# Side-chain changes in a minibinder for a DUF59 domain

The site on this DUF59 domain-containing protein, from a Gammaproteobacteria bacterium, mixes nonpolar side chains, exposed loop backbone and charged residues. A helical binder must cover the nonpolar surface without stranding polar groups or crowding the loops.

Target sequence: MGGSAVVVSPETVRAAVGRVLDPHINVNLDEMGMVSDISIGKQGDVEVSIVFPCLGCPAYTMLKEQVRHQVSRVDGVKSVRVKVDWEGHWDRSQMSERAKLYAQQHGYRI

Starting 88-residue binder: SYYFERLASMSEEERIHNRAMYRLFKRLVDEGLVTADDAWDFAEIMGPGTPYEEAVERWLKKVGMSPEKFREMERKALEEVRAEEAAQ

In silico complex, binder last:
């Protein structure tokens, strides 16, 4: 069952990543500025690179599993790898305006 | 959210340490001392809130890297990040 030439849509993959939410807030990974790269290979191999706001934050395994689950359902995707982007650095400027407003409204100094 | 609470509570020392760890692990992978999967495994050990020194001990045993080499590279990364922060 190989050889189908379904082209994986980068927009569809990013939307799939956007369905991965923090379980306690209504903000997704992309809105948090945690997605630094989405790489799509010609054979349907997708790699999602994550920059975590802090090393030792919880839910790494659960987050990795949820990203794989959502992206694997995208038409044409054959494999999904999630990795830490060690070249990246996270700061608050990479958050969406919606995520920044959420933090402000709940009193978080970030 | 845990991320917001953690970020709001981080000291300057913790923030500097976090930056240094990213630099350290990038170098470990780039120099071929560990794999990218090995580096991800460290993040997973840290994730439950494992104290840093305990996480390092467990991780070094798992990947078989010299503690002395790790600490040398860790110290260098910290020195570099501290110097960069002071220049800002």
């Amino acid at each position: 069952m190989g050889g189908s030439a379904v082209v994986v849509s980068p927009e569809t993959v990013r939307a799939a990543v956007g369905r991965v939410l923090d379980p306690h807030i209504n903000v997704n990974l992309d809105e948090m500025g945690m997605v630094s790269d989405i790489s799509i290979g010609k054979q349907g191999d997708v790699e999602v690179s994550i920059v975590f706001p802090c090393l030792g934050c919880p839910a790494y395994t659960m987050l990795k599993e949820q990203v794989r689950h959502q992206v694997s359902r995208v038409d044409g995707v054959k494999s999904v790898r999630v990795k830490v982007d060690w070249e990246g650095h996270w700061d608050r400027s990479q958050m969406s305006e919606r995520a920044k407003l959420y933090a402000q409204q709940h009193g978080y100094r970030i | 959210s845990y991320y917001f609470e953690r970020l709001a509570s981080m000291s300057e020392e913790e923030r500097i340490h976090n930056r240094a760890m990213y630099r350290l692990f990038k170098r470990l992978v780039d120099e071929g001392l560990v794999t990218a999967d090995d580096a991800w495994d460290f993040a997973e050990i840290m994730g439950p809130g494992t104290p840093y020194e305990e996480a390092v001990e467990r991780w070094l045993k798992k990947v078989g890297m010299s503690p002395e080499k790790f600490r040398e590279m860790e110290r260098k990364a910290l020195e570099e990040v501290r110097a960069e922060e002071a220049a800002q």

All structures and binding outcomes here were computed, not measured. Each mutant was made from, and compared with, the parent, meaning the best design up to that point. Changes always refer to binder residues.

## 1. Phe25→Asp

Phe25, in helix 2, packed against target Trp86. Predicted affinity fell far below the parent's, and no reliable complex emerged. A short carboxylate is presumably a poor substitute for an aromatic ring beside an indole.

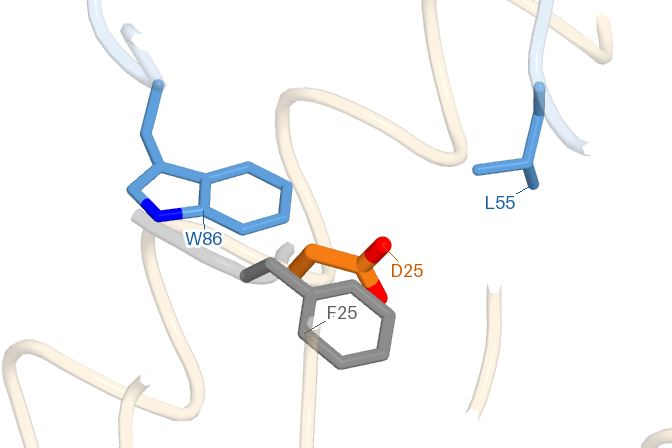
Phe25→Asp near target Leu55 and Trp86, with the old side chain gray, the new one orange and target residues blue. Only one of the repeated predictions is pictured each time, with dashes for its possible hydrogen bonds; the text counts only contacts that most of the models share.

## 2. Phe4→Trp and Leu7→Met

In helix 1, Phe4 lay among target Ile25, Met32, Met95, Tyr102, Ala103, Tyr108 and Ile110, while Leu7 touched target Pro53, Trp90 and Ile110. The mutant was predicted to bind more weakly than the parent, and its placement was uncertain. Both replacements were hydrophobic, suggesting that shape mattered, though neither was isolated.

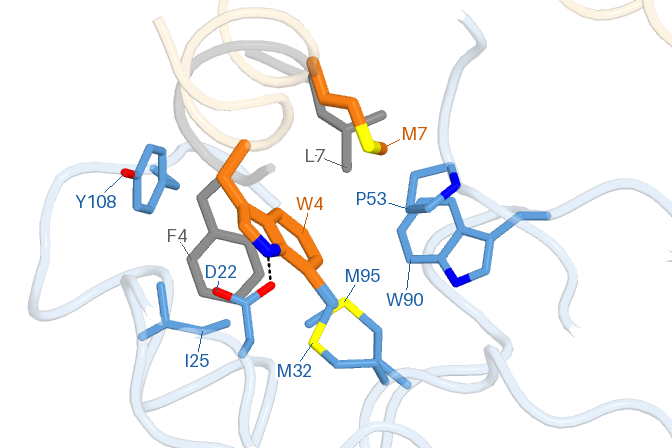
Phe4→Trp and Leu7→Met amid target Ile25, Met32, Pro53, Trp90, Met95 and Tyr108.

## 3. Tyr3→Asn

Tyr3, in helix 1, rested on target Met34, Pro53 and Cys57. After the change, computed affinity was about the same. Asn3 only grazed target Asp22, while binder Tyr22 gained contact with target Asp85. The ring appeared dispensable, and the parent was kept.

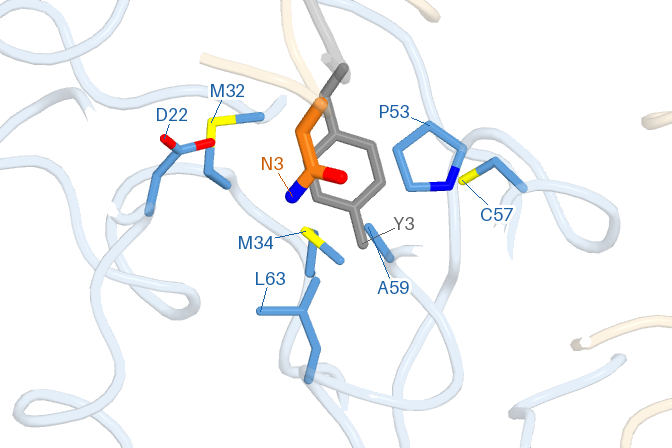
Tyr3→Asn near target Asp22, Met34, Pro53 and Cys57.

## 4. Leu7→Asp

Leu7 occupied the patch formed by target Pro53, Trp90 and Ile110. For this mutant, predicted binding deteriorated sharply, leaving no dependable pose. Burying a charge on that nonpolar surface would probably cost hydration with little in return.

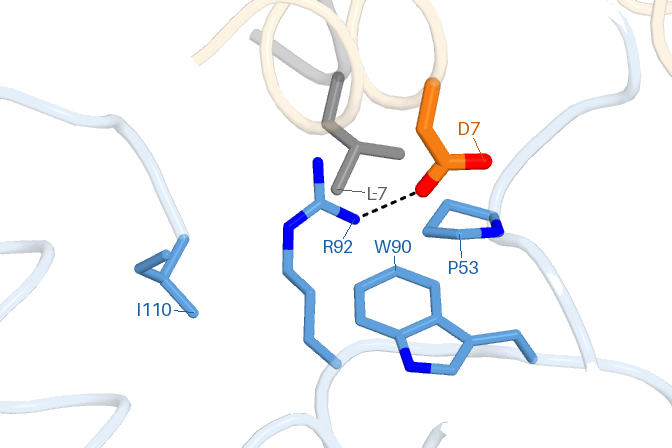
Leu7→Asp beside target Pro53, Trp90 and Ile110.

## 5. Ala8→Val and Tyr22→Gln

Ala8, in helix 1, brushed target Arg109. Tyr22, in helix 2, hydrogen-bonded to the backbone of target Phe52 and packed on target Val84 and Trp86. The mutant retained roughly the parent's predicted affinity and was not adopted.

Gln22 kept the hydrogen bond and packed on Phe52 instead. Val8 touched target Met95 and Tyr108, its backbone bonded to target Arg92, and the binder's first residues shifted their contacts. Gains and losses may have cancelled.

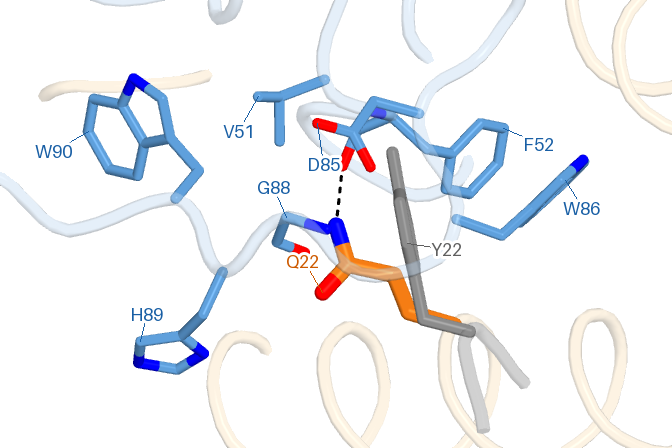
Tyr22→Gln near target Val51, Phe52 and Trp86.

## 6. Ser1→Val

The N-terminal Ser1 hydrogen-bonded to target Asp22 and touched target Ile25. Relative to the parent, the mutant was expected to bind more weakly. Its pose was unresolved, but loss of a hydroxyl able to pair with the carboxylate offered a plausible cause.

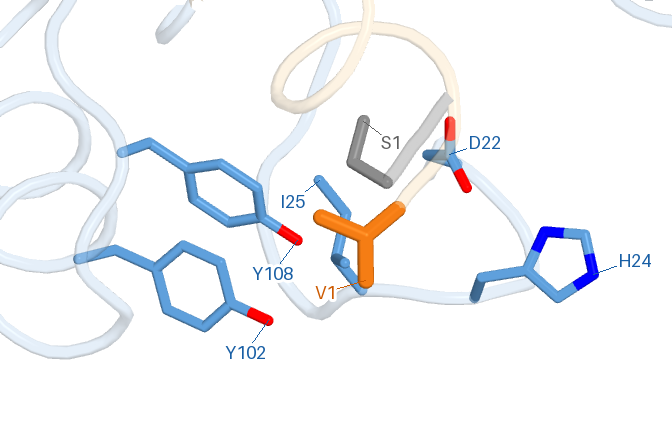
Ser1→Val beside target Asp22 and Ile25.

## 7. Phe4→Glu

Phe4 filled the pocket lined by target Met32, Met95, Tyr102 and their neighbors. With glutamate there, predicted affinity was lower and no convincing complex formed. The pocket probably favored a nonpolar ring over a charge.

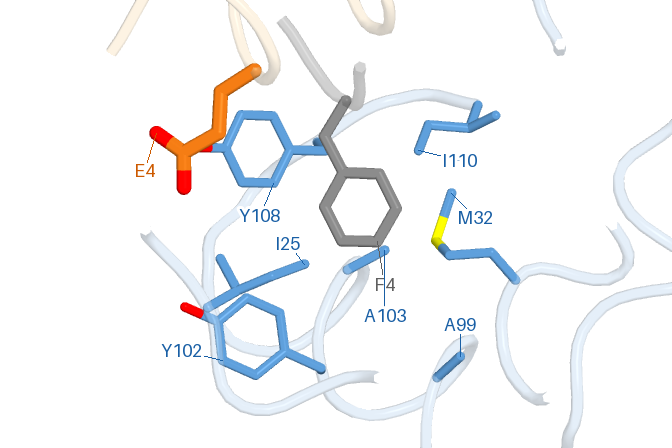
Phe4→Glu, laid onto the parent's pose, among target Ile25, Met32, Tyr102, Tyr108 and Ile110.

## 8. Asn18→Phe

Asn18, in helix 2, touched target Cys54 and hydrogen-bonded to the backbone of target Leu55. Computed binding worsened, and the mutant could not be placed with confidence. A rigid ring may have been too bulky so close to this loop.

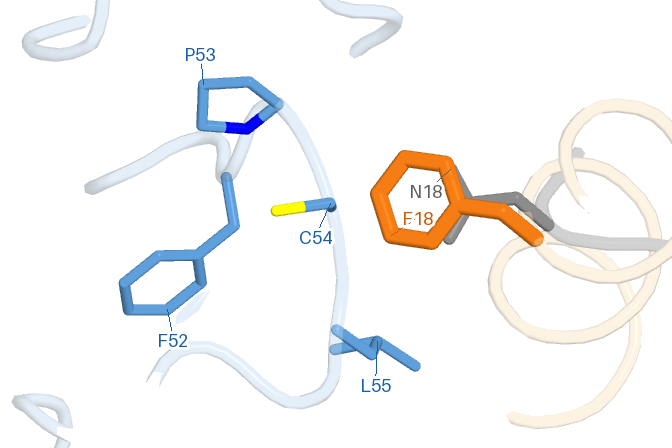
Asn18→Phe against target Pro53, Cys54 and Leu55.

## 9. Phe4→Ser and Glu44→Lys

Phe4 occupied its nonpolar pocket, and Glu44, in helix 3, formed a salt bridge with target Lys64. Predicted affinity was greatly diminished, with no trustworthy pose. Serine would leave the pocket largely empty and lysine would face a like charge, but their contributions could not be separated.

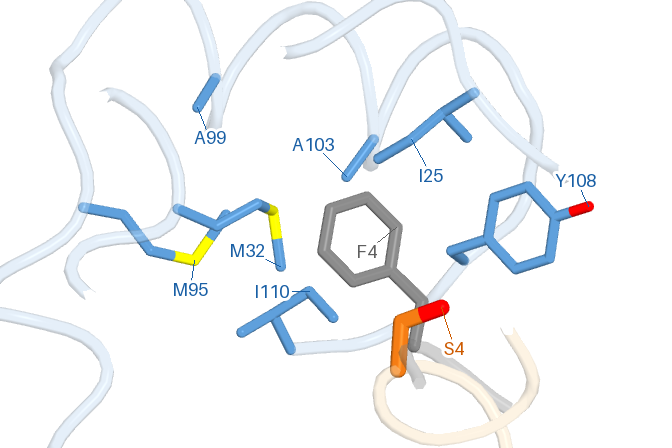
Phe4→Ser among target Ile25, Met32, Met95, Tyr108 and Ile110.

## 10. Tyr2→Glu and Asn18→Tyr

Tyr2, in helix 1, packed on target Cys57 and Pro58, and Asn18 met target Cys54 and Leu55. The mutant was modelled as a weaker binder than the parent, without a settled pose. This echoed the earlier aromatic substitution at position 18, although losing the Tyr2 ring could also have contributed.

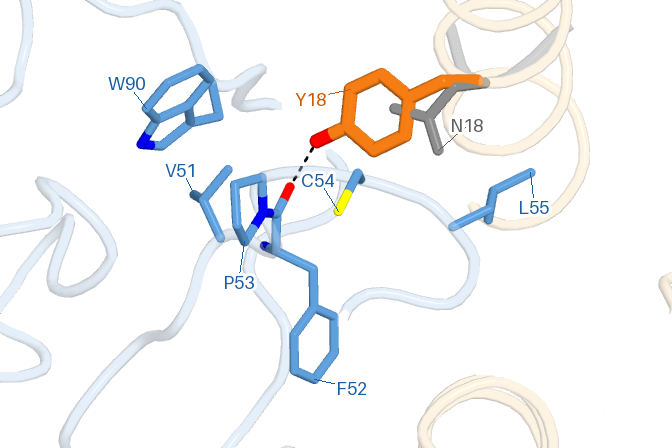
Asn18→Tyr near target Phe52, Pro53, Cys54 and Leu55.

## 11. Ala43→Leu

Ala43, in helix 3, touched only target Tyr60. After the change, predicted affinity was higher, and this mutant became the parent. Leu43 reached target Phe52 and Trp86 as well as Tyr60, apparently filling space among the rings. Elsewhere, binder Tyr2 gained a hydrogen bond to the backbone of target Gly56, and binder Asn18 lost its bond to target Leu55.

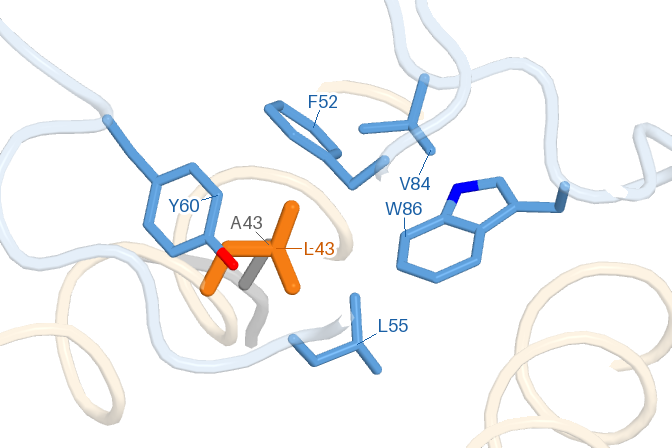
Ala43→Leu among target Phe52, Tyr60 and Trp86.

## 12. Ala36→Thr

Ala36, in helix 3, made only glancing contact with target Arg81. For the threonine mutant, predicted binding declined. Thr36 merely skimmed target Arg81 and Lys83, so the contacts did not explain the loss; threonine's low helix propensity was one possibility.

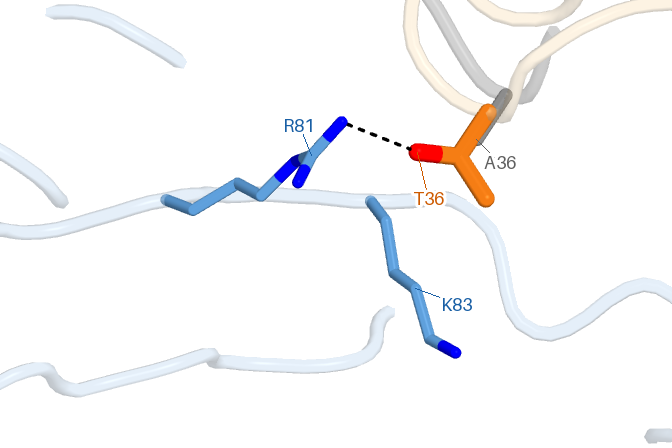
Ala36→Thr beside target Arg81 and Lys83.

## 13. Val29→Leu

Val29, in helix 2, had no persistent contact with the target. Computed affinity improved over the parent's, and the change was carried forward. Leu29 packed on target Trp86, so the extra length probably helped cover the indole. Binder Tyr22 also gained contact with target Val84, while binder Tyr2 let go of target Gly56.

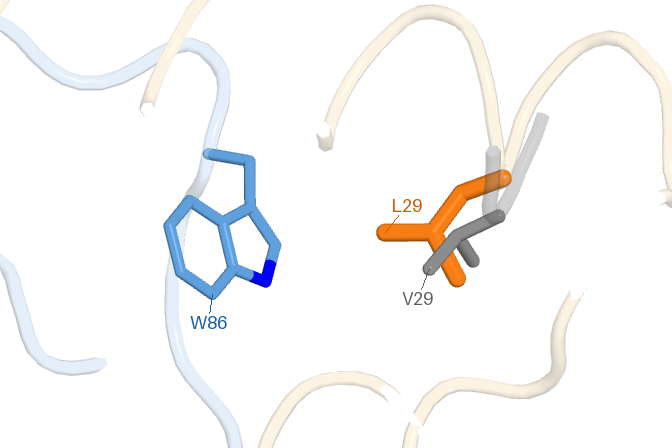
Val29→Leu next to target Trp86.

## 14. Arg6→Tyr and Glu44→Lys

Arg6, in helix 1, lay against target Cys54, and in this parent Glu44 only brushed target Tyr60 and Thr61. The mutant was predicted to bind less tightly. Tyr6 still touched Cys54 and Lys44 grazed Tyr60, leaving no clear cause in the contacts. Repulsion between Lys44 and target Lys64 may have played a part.

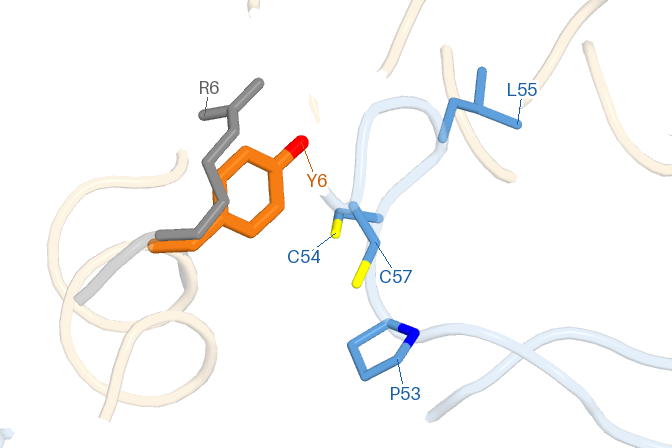
Arg6→Tyr near target Pro53, Cys54 and Leu55.

## 15. Tyr3→Phe and Leu43→His

Tyr3 touched target Met32, Met34, Pro53, Cys54 and Cys57, while Leu43 sat among target Phe52, Tyr60 and Trp86. After both changes, predicted affinity was much lower.

Phe3 kept much of that packing, and His43 added target Leu55 and Val84, though binder Tyr22 lost target Val51 and Val84. Because position 3 had tolerated asparagine, a polar imidazole among nonpolar groups was the likelier cause, but it was not tested alone.

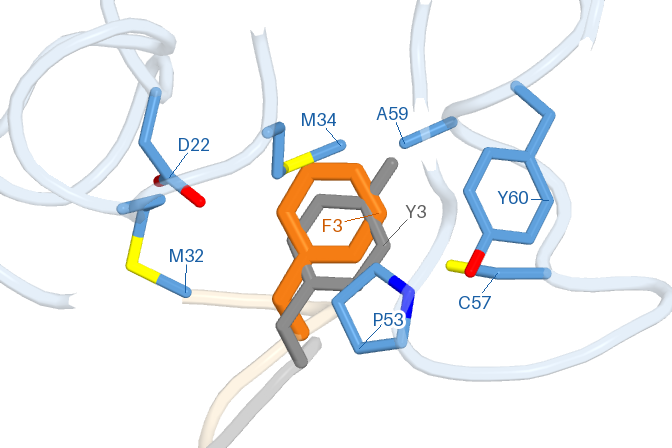
Tyr3→Phe near target Met34, Pro53, Cys57 and Tyr60.

## 16. Asn18→Ile

In this parent, Asn18 packed on target Leu55 without a hydrogen bond. For the isoleucine mutant, predicted binding improved, making it the new parent. Ile18 touched both target Cys54 and Leu55, and binder Tyr2 regained its bond to the backbone of target Gly56. A compact aliphatic group seemed to suit this loop better than an unpaired amide or the rings tried on the starting design.

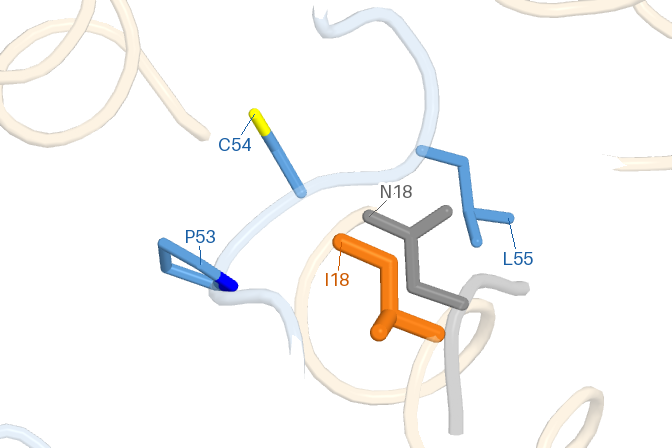
Asn18→Ile against target Cys54 and Leu55.

## 17. Arg6→Tyr and Ala36→Gln

Arg6 rested on target Cys54, and Ala36 scarcely reached target Arg81. Computed affinity dropped below the parent's. Tyr6 kept the Cys54 contact and Gln36 packed on target Lys83, neither of which explained the drop. Both Tyr6 mutants had now fared worse, casting suspicion on that change without isolating it.

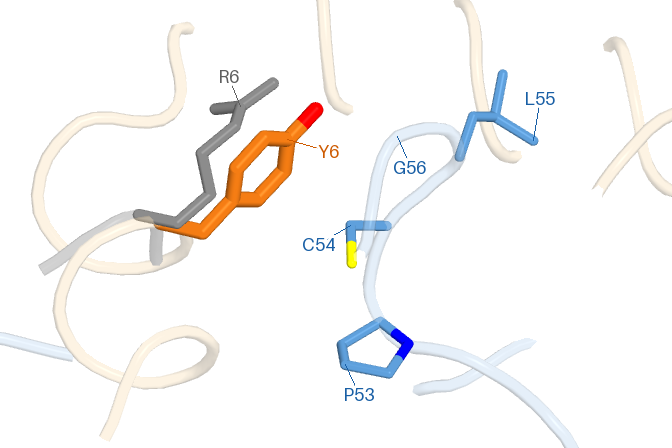
Arg6→Tyr near target Cys54, Leu55 and Gly56.

## 18. Ala36→Gln and Ala39→Ser

In helix 3, Ala36 grazed target Arg81 and Ala39 packed on target Trp86. The mutant was predicted to bind more tightly than the parent, and both changes were kept.

Gln36 lay along target Arg81 and Lys83 and hydrogen-bonded to the backbone of target Val84. Ser39 added a hydrogen bond to Trp86 while still packing on it. Binder Trp40 also bonded to the backbone of target Val82, and binder Glu44 recovered its salt bridge with target Lys64, although a few packing contacts were lost. These polar pairings probably secured helix 3, but neither change could be credited alone.

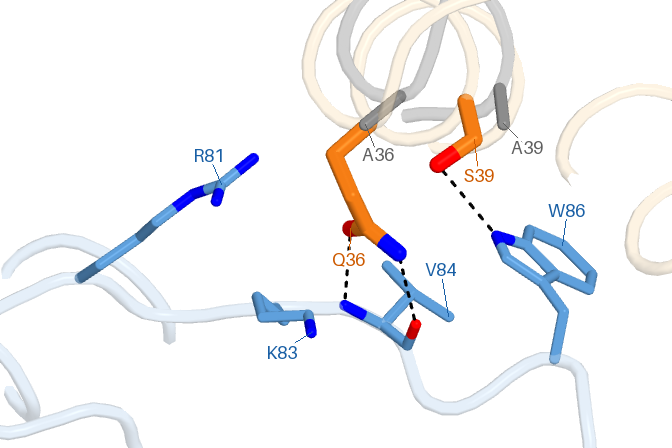
Ala36→Gln and Ala39→Ser beside target Arg81, Lys83, Val84 and Trp86.

## The resulting design

The best design combined Asn18→Ile, Val29→Leu, Ala36→Gln, Ala39→Ser and Ala43→Leu. Its interface was modelled with confidence, and its predicted binding far exceeded that of the starting design.

Final binder: SYYFERLASMSEEERIHIRAMYRLFKRLLDEGLVTQDDSWDFLEIMGPGTPYEEAVERWLKKVGMSPEKFREMERKALEEVRAEEAAQ

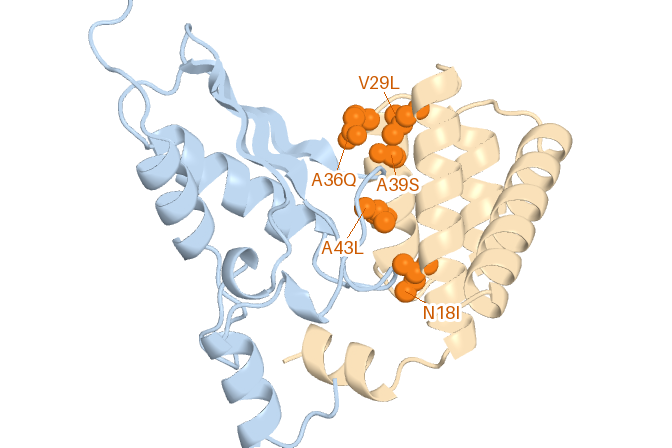
The whole final complex, with the target pale blue, the binder pale orange and side chains that differ from the start as orange spheres.

## What the predictions favored

On binder helix 1, the predictions favored Phe4 in the pocket around target Met32 and Tyr102, and Leu7 on target Pro53 and Trp90. Around target Trp86, they favored nonpolar cover from binder Phe25, Leu29 and Leu43, the last also meeting target Phe52 and Tyr60. Target Cys54 and Leu55 were best matched by a compact aliphatic residue at binder position 18.

Polar groups were favored where they found partners: binder Gln36 with Ser39, facing target Val84 and Trp86, and, in the starting design, binder Ser1 at target Asp22. Binder Trp40, never varied, spanned target Phe52 and the adjacent strand, while positions 3 and 22 appeared more tolerant.

The predictions argued against acidic residues at binder positions 4, 7 and 25, aromatic rings at 18, valine at 1 and threonine at 36. Trp4, Ser4, Tyr6, His43 and Lys44 also appeared only in poorer mutants, but always alongside another change.